The target is arginine decarboxylase from Alteromonas.

Target sequence: MSKQHYHIEVFQDLILVTLRGRWDMSTNIQYLAALGDTLNARRCRAFDIIVDMRTWEVPDSVAFARMKAPIQLDRRNQRSEVWLEDETTNVEHIAAKFFNEQNFKLKRTKNTGAFLKTIDPIFDDEAKAHIIEWATRHDLDEQICR

Starting binder: QLLAGRDSVSDAEFEEIMAFFGDTYDEVISAELEARAEEEEGLSEEELISQIREDFVETMIKSWPSLRKALASQ

Predicted starting complex, target first:
């Protein structure tokens, strides 16, 4: 049984993803399947992806990376991707693949302040309001309701 | 000796899943064993390996309809 989880939410052209905790390889496979289905449901419509990966620990083995390599999610109509990381996030291997494989620039942020500045010029007021509400809803410090 | 969930896929689908595992399967299971060994102190190594294999294969079987779309040429 996986001890980690993820959540995928669709709002208009936004795909909002949270990744949390330490994943095992089964969780990673389940996530890729769910994200793949979400992207395929877009058909020809453009979309943006926002990923909140604070605390995320992904399996990082060469063998698993090789096994996953044939999995190619349909990102042909993807316009942007913005990551919200924290100091514990170790995803350089994933970011490197984005740089080589995608026709958009990945924008990485390491704290909520940088995240808010990064999304500000990309999204309109309605989308930004939703992104902020979503990020607040998924804030790891449940004692701070924002 | 049967894998959990094997009856839920066709023989052709099972062959596709096993081909997806390819030559990396044992190395992937070994990496997961190392990760779980820190948390699963009540199980022998053999029991952990068996549990990991069952979990992974069951996950692949359940996820295969979606994953297959991402593996096929578009």
């Amino acid at each position: 049984m996986s001890k980690q989880h993820y959540h995928i939410e669709v709002f208009q052209d936004l795909i909002l993803v949270t990744l949390r905790g330490r994943w095992d390889m089964s969780t990673n496979i389940q996530y890729l399947a769910a994200l793949g289905d979400t992207l395929n449901a877009r058909r020809c419509r453009a979309f943006d992806i926002i990923v909140d990966m604070r605390t995320w620990e992904v399996p990082d083995s060469v063998a698993f990376a090789r096994m996953k390599a044939p999995i190619q999610l349909d990102r042909r109509n993807q316009r942007s991707e913005v990551w919200l990381e924290d100091e514990t996030t170790n995803v350089e291997h994933i970011a490197a693949k984005f740089f080589n494989e995608q026709n958009f620039k990945l924008k990485r942020t390491k704290n909520t302040g940088a995240f808010l500045k990064t999304i500000d010029p990309i999204f309109d007021d309605e989308a930004k309001a939703h992104i902020i509400e979503w990020a607040t809803r998924h804030d790891l410090d449940e004692q701070i309701c924002r | 000796q049967l894998l959990a969930g094997r009856d839920s896929v066709s023989d052709a689908e099972f062959e596709e899943i096993m081909a997806f595992f390819g030559d990396t399967y044992d190395e992937v299971i070994s990496a997961e064993l190392e990760a779980r060994a820190e948390e699963e102190e009540g199980l022998s190594e053999e029991e952990l390996i068996s549990q990991i294999r069952e979990d992974f294969v069951e996950t692949m079987i359940k996820s295969w309809p979606s994953l297959r779309k991402a593996l096929a040429s578009q």

Every structure and binding outcome here is predicted by computation, and none has been measured.

## Round 1: F20M+D55Y+A70I

With F20M+D55Y+A70I, predicted affinity falls below that of the starting design. On binder helix 1, M20 loses the hold F20 has on target M67 and I71. On helix 3, Y55 settles against target S26, while I70 meets target I71 and L73 and forms a backbone hydrogen bond with Q72. Binder V28 and E32 also lose nonpolar contacts. No single mutation can be blamed, and the starting design remains the current lead.

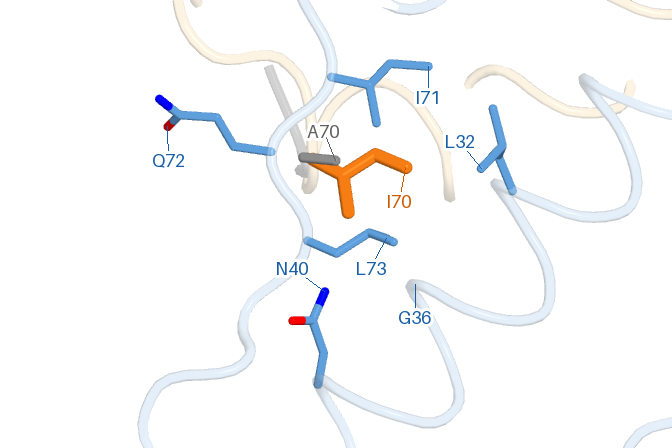
A70I, with the old side chain in gray, the new one in orange, and target residues including I71, Q72 and L73 in blue. Each close-up shows one of several predicted models, with close polar atoms joined by dashes; the text counts only contacts that most of the models share.

## Round 2: E32Q+E39G+T59E

Predicted affinity falls sharply with E32Q+E39G+T59E. In the current lead, binder E32 hydrogen-bonds to the backbone of target M25, binder E39 pairs with target R22, and binder T59 lies against target S26, I29 and Q30. The variant cannot be placed reliably on the target, so its contacts are unknown. Disturbing all three sites together may be too much.

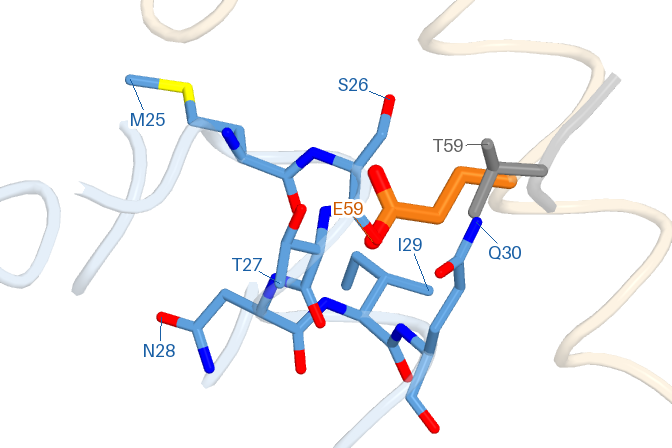
T59E laid onto the earlier design's pose, near target S26, I29 and Q30.

## Round 3: D55R

D55R alone makes predicted affinity rise. The original aspartate on binder helix 3 only grazes target S26. Arginine rests against that serine, forms a salt bridge with target D24 and hydrogen-bonds to target T27. A long, positive side chain seems to suit this acidic, polar patch, enough to outweigh losing the bridge from binder R36 to target D24 and the hydrogen bond from binder T59 to target S26. D55R is carried forward.

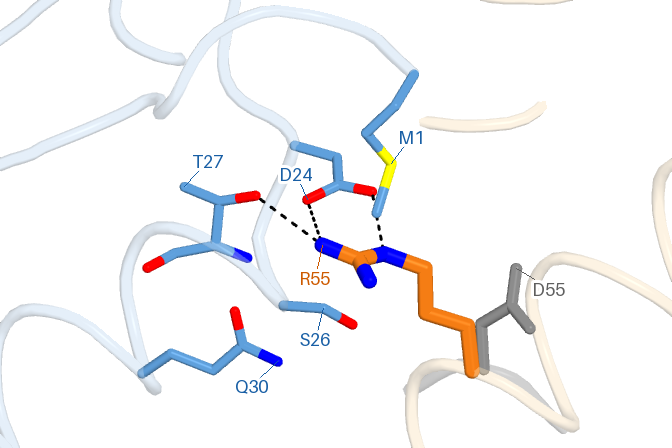
D55R beside target D24, S26 and T27.

## Round 4: E32Q+R55D+A70V

For E32Q+R55D+A70V, predicted affinity falls. Reverting binder position 55 removes the arginine's contacts, and Q32 on helix 2 loses the hydrogen bond to target M25. Binder V70 gains contact with target G36, I71 and L73, apparently without making up the difference. Given round 3, the reversion probably accounts for at least part of the decline.

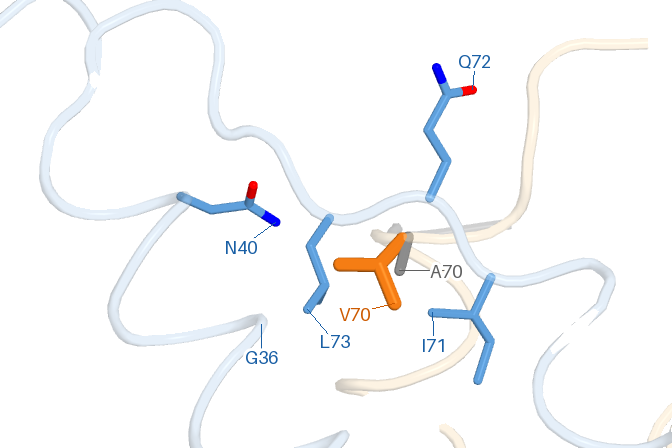
A70V among target G36, I71, Q72 and L73.

## Round 5: A70L

A70L leaves predicted affinity about level. Near the end of binder helix 3, alanine only skims target residues 70 to 73, whereas leucine sits against target G36 and I71. Meanwhile, binder L67 comes away from target A33, and binder E32 loses its packing against target M25. The gains and losses may cancel, and the current lead keeps A70.

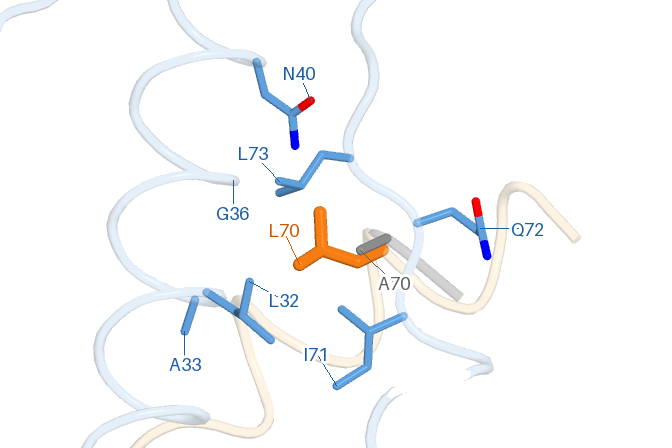
A70L with target A33, G36 and I71 nearby.

## Round 6: T24F+R55E+T59S

A steep fall in predicted affinity follows T24F+R55E+T59S. Binder E55 puts a negative charge beside target D24, turning a salt bridge into a likely repulsion. Binder S59 hydrogen-bonds to target S26 and Q30 but, lacking threonine's methyl group, no longer reaches I29. In the binder loop, F24 meets target R66 and M67 as threonine does. The charge reversal is a plausible cause, though it is not isolated.

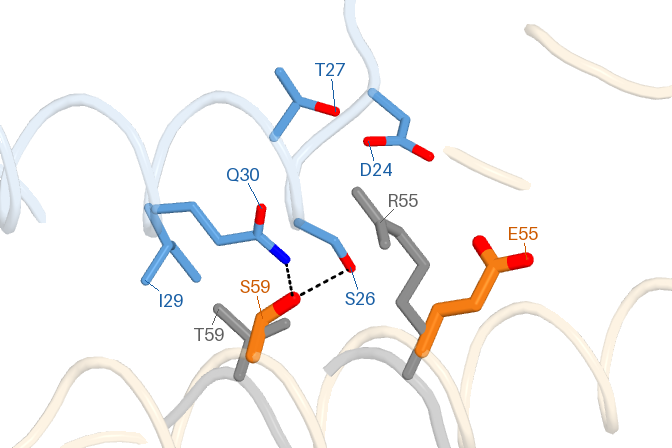
T59S and R55E facing target D24, S26, I29 and Q30.

## Round 7: A35Q+R55H+A70R

Under A35Q+R55H+A70R, predicted affinity falls a long way. Binder H55, shorter than arginine and mostly neutral, still touches target S26 but bonds with neither D24 nor T27. Binder R70 gains a salt bridge to target D37, and binder Q35 leans on target R22. These additions apparently cannot offset the losses, which include binder V28 leaving target A63 and M67, and binder L71 leaving target I71.

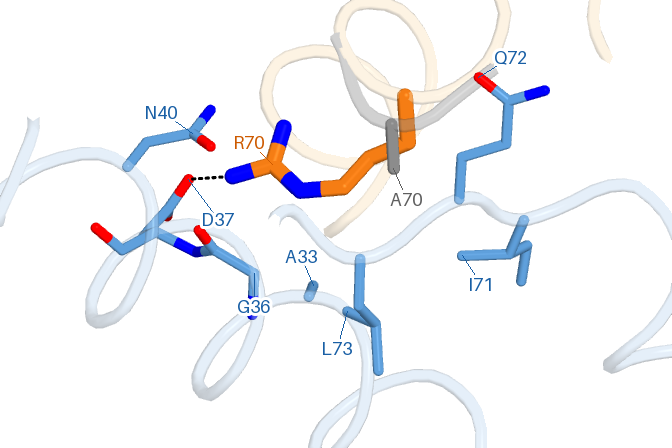
A70R near target G36, D37, I71 and Q72.

## Round 8: T24F+V28M+F56L

Predicted affinity rises with T24F+V28M+F56L. Binder F24 keeps the loop against target R66 and M67, and binder T59 gains a hydrogen bond to target Q30. Yet M28 on helix 2 retains only target M25, giving up A63, F64 and M67, and L56 on helix 3 loses phenylalanine's contact with target M25 and M67.

The contacts do not readily explain the gain. An aromatic ring may cover the target's methionine and arginine better than threonine does, but the credit cannot be assigned. All three mutations join D55R in the current lead.

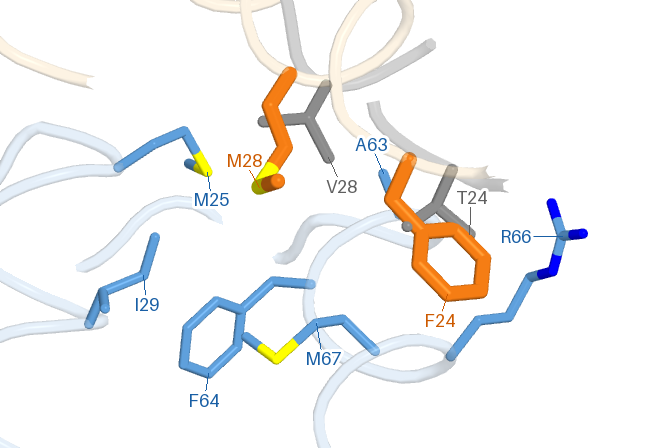
V28M and T24F alongside target M25, A63, F64, R66 and M67.

## Round 9: Q74W

Predicted affinity holds roughly steady with Q74W. The binder's terminal glutamine hardly reaches target Q72, while tryptophan lies against target R76. Binder M28 picks up target M67 as binder F20 lets it go, and binder L71 loses target P70. This looks like an even exchange, and the mutation is not kept.

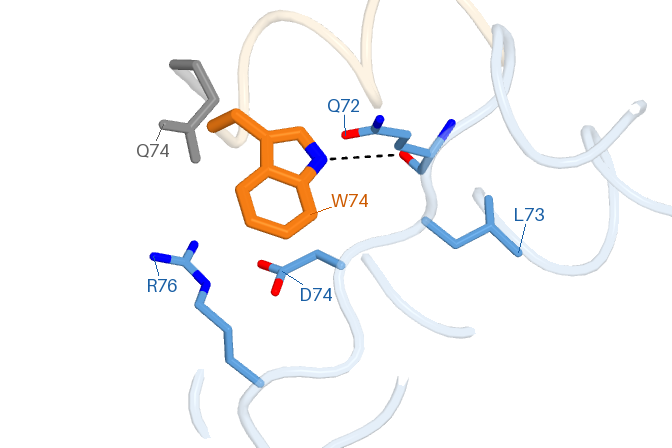
Q74W near target Q72 and R76, with the old binder laid onto the new pose.

## Round 10: S50E+A70L+L71I

S50E+A70L+L71I makes little difference to predicted affinity. Binder position 50 has no lasting contact with either side chain. Binder L70 again meets target G36 and I71, but the branched isoleucine at binder position 71 only brushes target P70 and I71, where leucine sits snugly. Contact seems to move from one position to its neighbor, and the current lead stands.

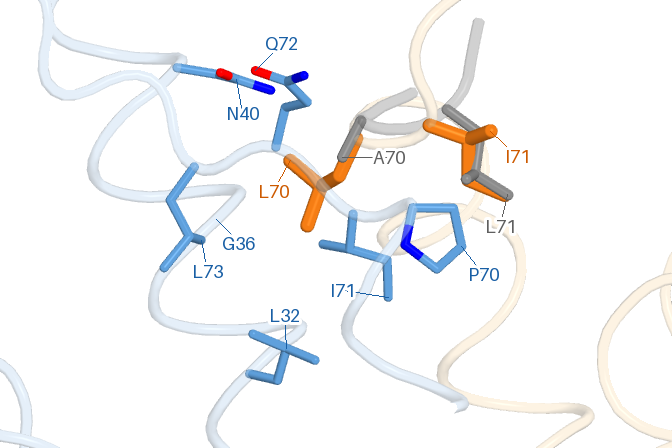
A70L and L71I beside target G36, P70, I71 and Q72.

## Round 11: S73A

After S73A, predicted affinity is essentially unchanged. The serine at the end of binder helix 3 has only a glancing contact with target Q72, and alanine has no stable one. The hydrogen bond from binder T59 to target Q30 also disappears, suggesting that neither interaction matters much.

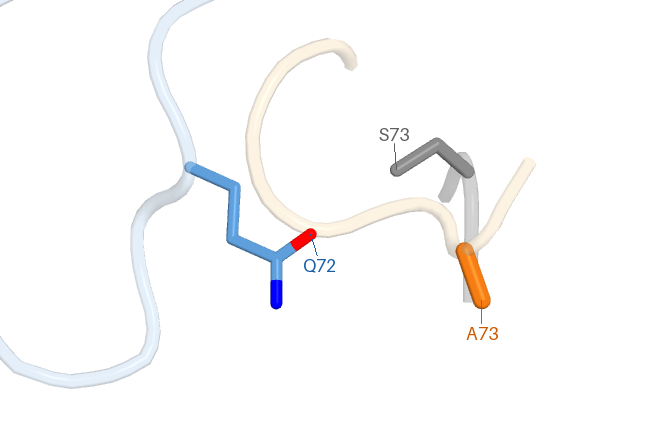
S73A next to target Q72.

## Round 12: F20S

With F20S, predicted affinity stays about where it is. Serine gives up the ring's contacts with target M67 and I71, and binder F21 also leaves M67. Binder F24, however, trades target R66 for K68, A69 and P70, so that ring may compensate for the missing one. The current lead retains F20.

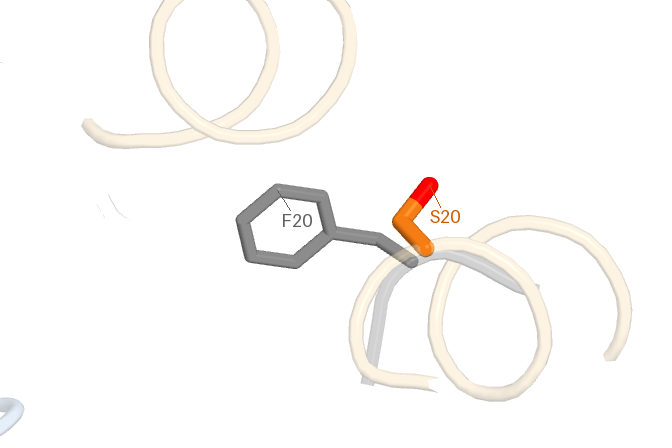
F20S, with the old binder laid onto the new pose and no target residue close enough to draw.

## Round 13: R55D+T59A+L67F

R55D+T59A+L67F produces no clear change in predicted affinity. Binder D55 loses the bridge to target D24, and binder A59 keeps target S26 and I29 but not Q30. Binder F67 adds target I29 to leucine's partners, L32, A33 and I71. The binder also shifts, bringing its M28 onto target I29 and its L56 onto target M25. This new nonpolar contact may offset the missing arginine. None of the mutations is kept.

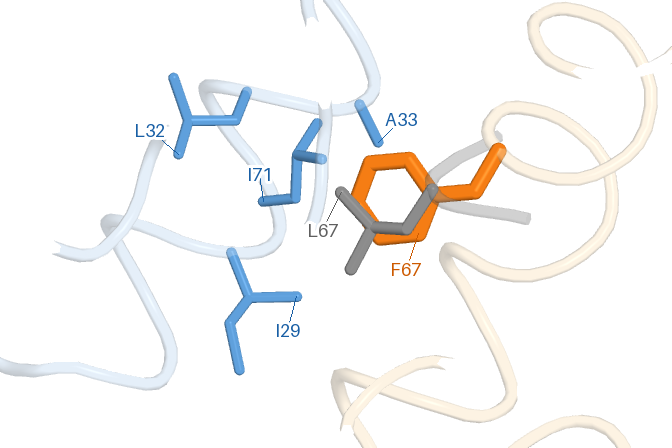
L67F among target I29, L32, A33 and I71.

## Round 14: R55D

When R55D is made alone, predicted affinity falls. The salt bridge to target D24 and the hydrogen bond to target T27 vanish, leaving a faint contact with S26. Binder R36 pairs with target D24 again but seems a poorer substitute. This mirrors round 3 and suggests that the accompanying mutations in round 13 compensate for the reversion.

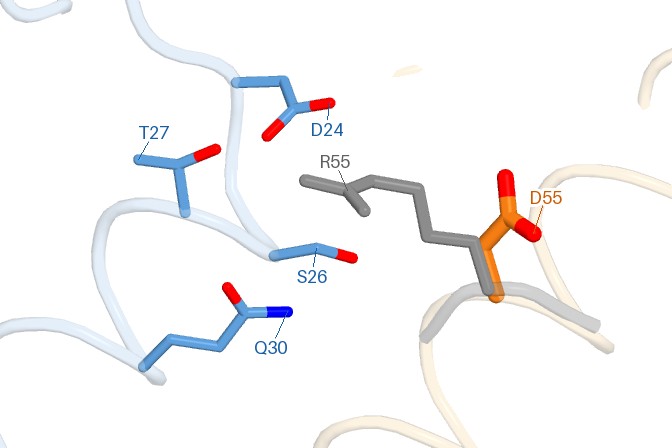
R55D opposite target D24, S26 and T27.

## Round 15: E32Q+E39D+K69E

Predicted affinity falls with E32Q+E39D+K69E. Binder Q32 removes a negative charge near target D24 and keeps the hydrogen bond to target M25, which looks harmless. Binder D39 loses a marginal contact with target R22, and binder position 69 stays on the fringe of target N40. These local changes explain little. Farther away, binder F20 and F21 both leave target M67, but that also happens in round 12 without a penalty.

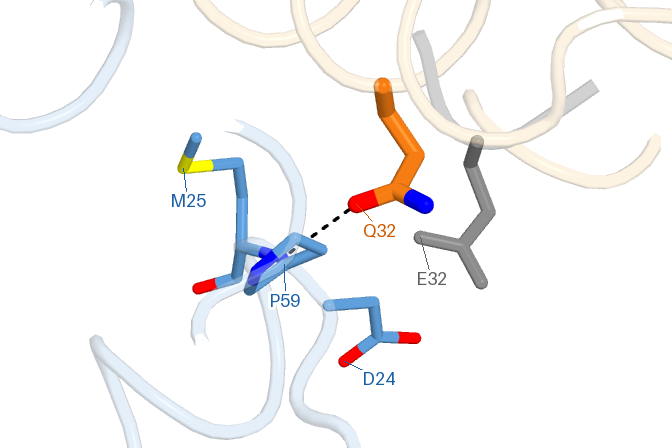
E32Q beside target D24, M25 and P59.

## Round 16: K69R

K69R leaves predicted affinity much the same. Lysine on binder helix 3 scarcely meets target N40, while arginine forms a salt bridge with target D37. The bridge may add little because charged groups at the edge of an interface are already well satisfied by water. The current lead keeps K69.

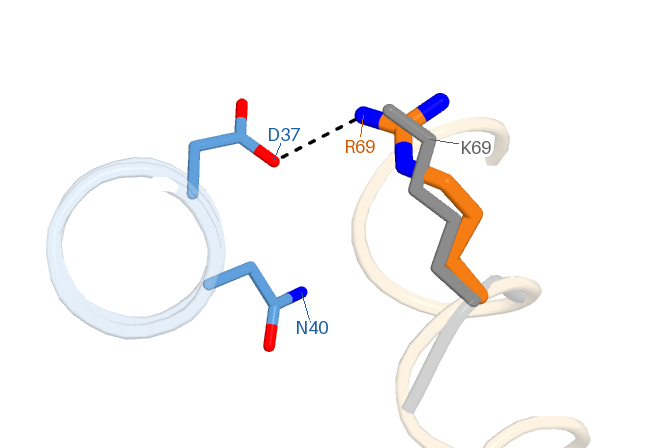
K69R near target D37 and N40.

## Round 17: F20Y+A35H+T59W

F20Y+A35H+T59W brings a large fall in predicted affinity. Binder Y20 hydrogen-bonds to the backbone of target M67 but leaves I71, and binder H35 hydrogen-bonds to target R22. Binder W59 loses target I29 and the hydrogen bond to Q30, while binder E32 loses its bond to target M25. Tryptophan may be too bulky to seat against this target helix, although its effect is not separated from the others.

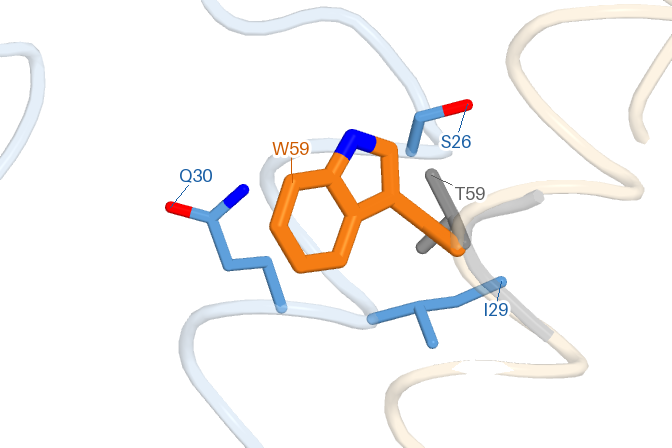
T59W against target S26, I29 and Q30.

## The resulting design

The best design overall comes from round 8 and carries T24F+V28M+D55R+F56L. Its predicted affinity is far above that of the start, and its interface is modelled with confidence.

Final binder: QLLAGRDSVSDAEFEEIMAFFGDFYDEMISAELEARAEEEEGLSEEELISQIRERLVETMIKSWPSLRKALASQ

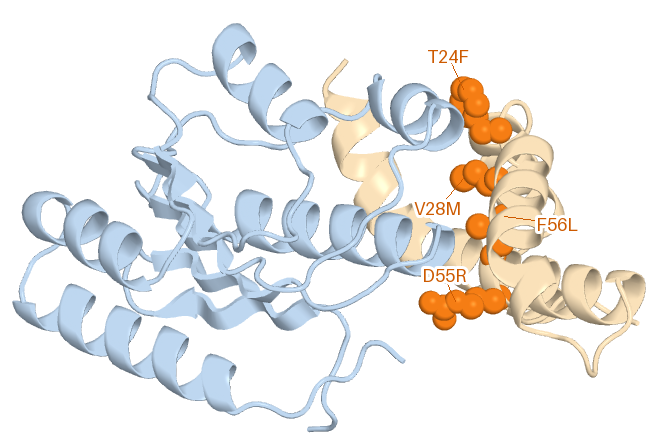
The whole final complex, with the target in pale blue, the binder in pale orange and the side chains that differ from the start as orange spheres.

## What this target wants

The predictions most clearly favor arginine at binder position 55, where it reaches target D24, S26 and T27. Aspartate there lowers predicted affinity on its own, and glutamate and histidine both appear in large falls. A salt bridge is not enough everywhere, since adding one to target D37 brings no predicted gain.

The models also favor nonpolar cover for the target's hydrophobic surface. Binder F20, F21 and F24 gather around target M67, binder M28 meets target M25, and binder L67 and L71 span target L32, A33, P70 and I71. Binder F24, M28 and L56 are supported only as a set, and F20 can be spared once they are present. Polar links complete the interface: binder E27 to target R66, binder E32 to the backbone of target M25, and binder S66 to target D37.

At binder position 59, the predictions favor a compact side chain that still touches target I29, as threonine and alanine do. Glutamate, serine and tryptophan each accompany a large fall, and every variant containing E32Q loses predicted affinity, though none of these mutations is tested alone. The predictions argue for avoiding them, and offer no reward for extra bulk at binder positions 70 and 74.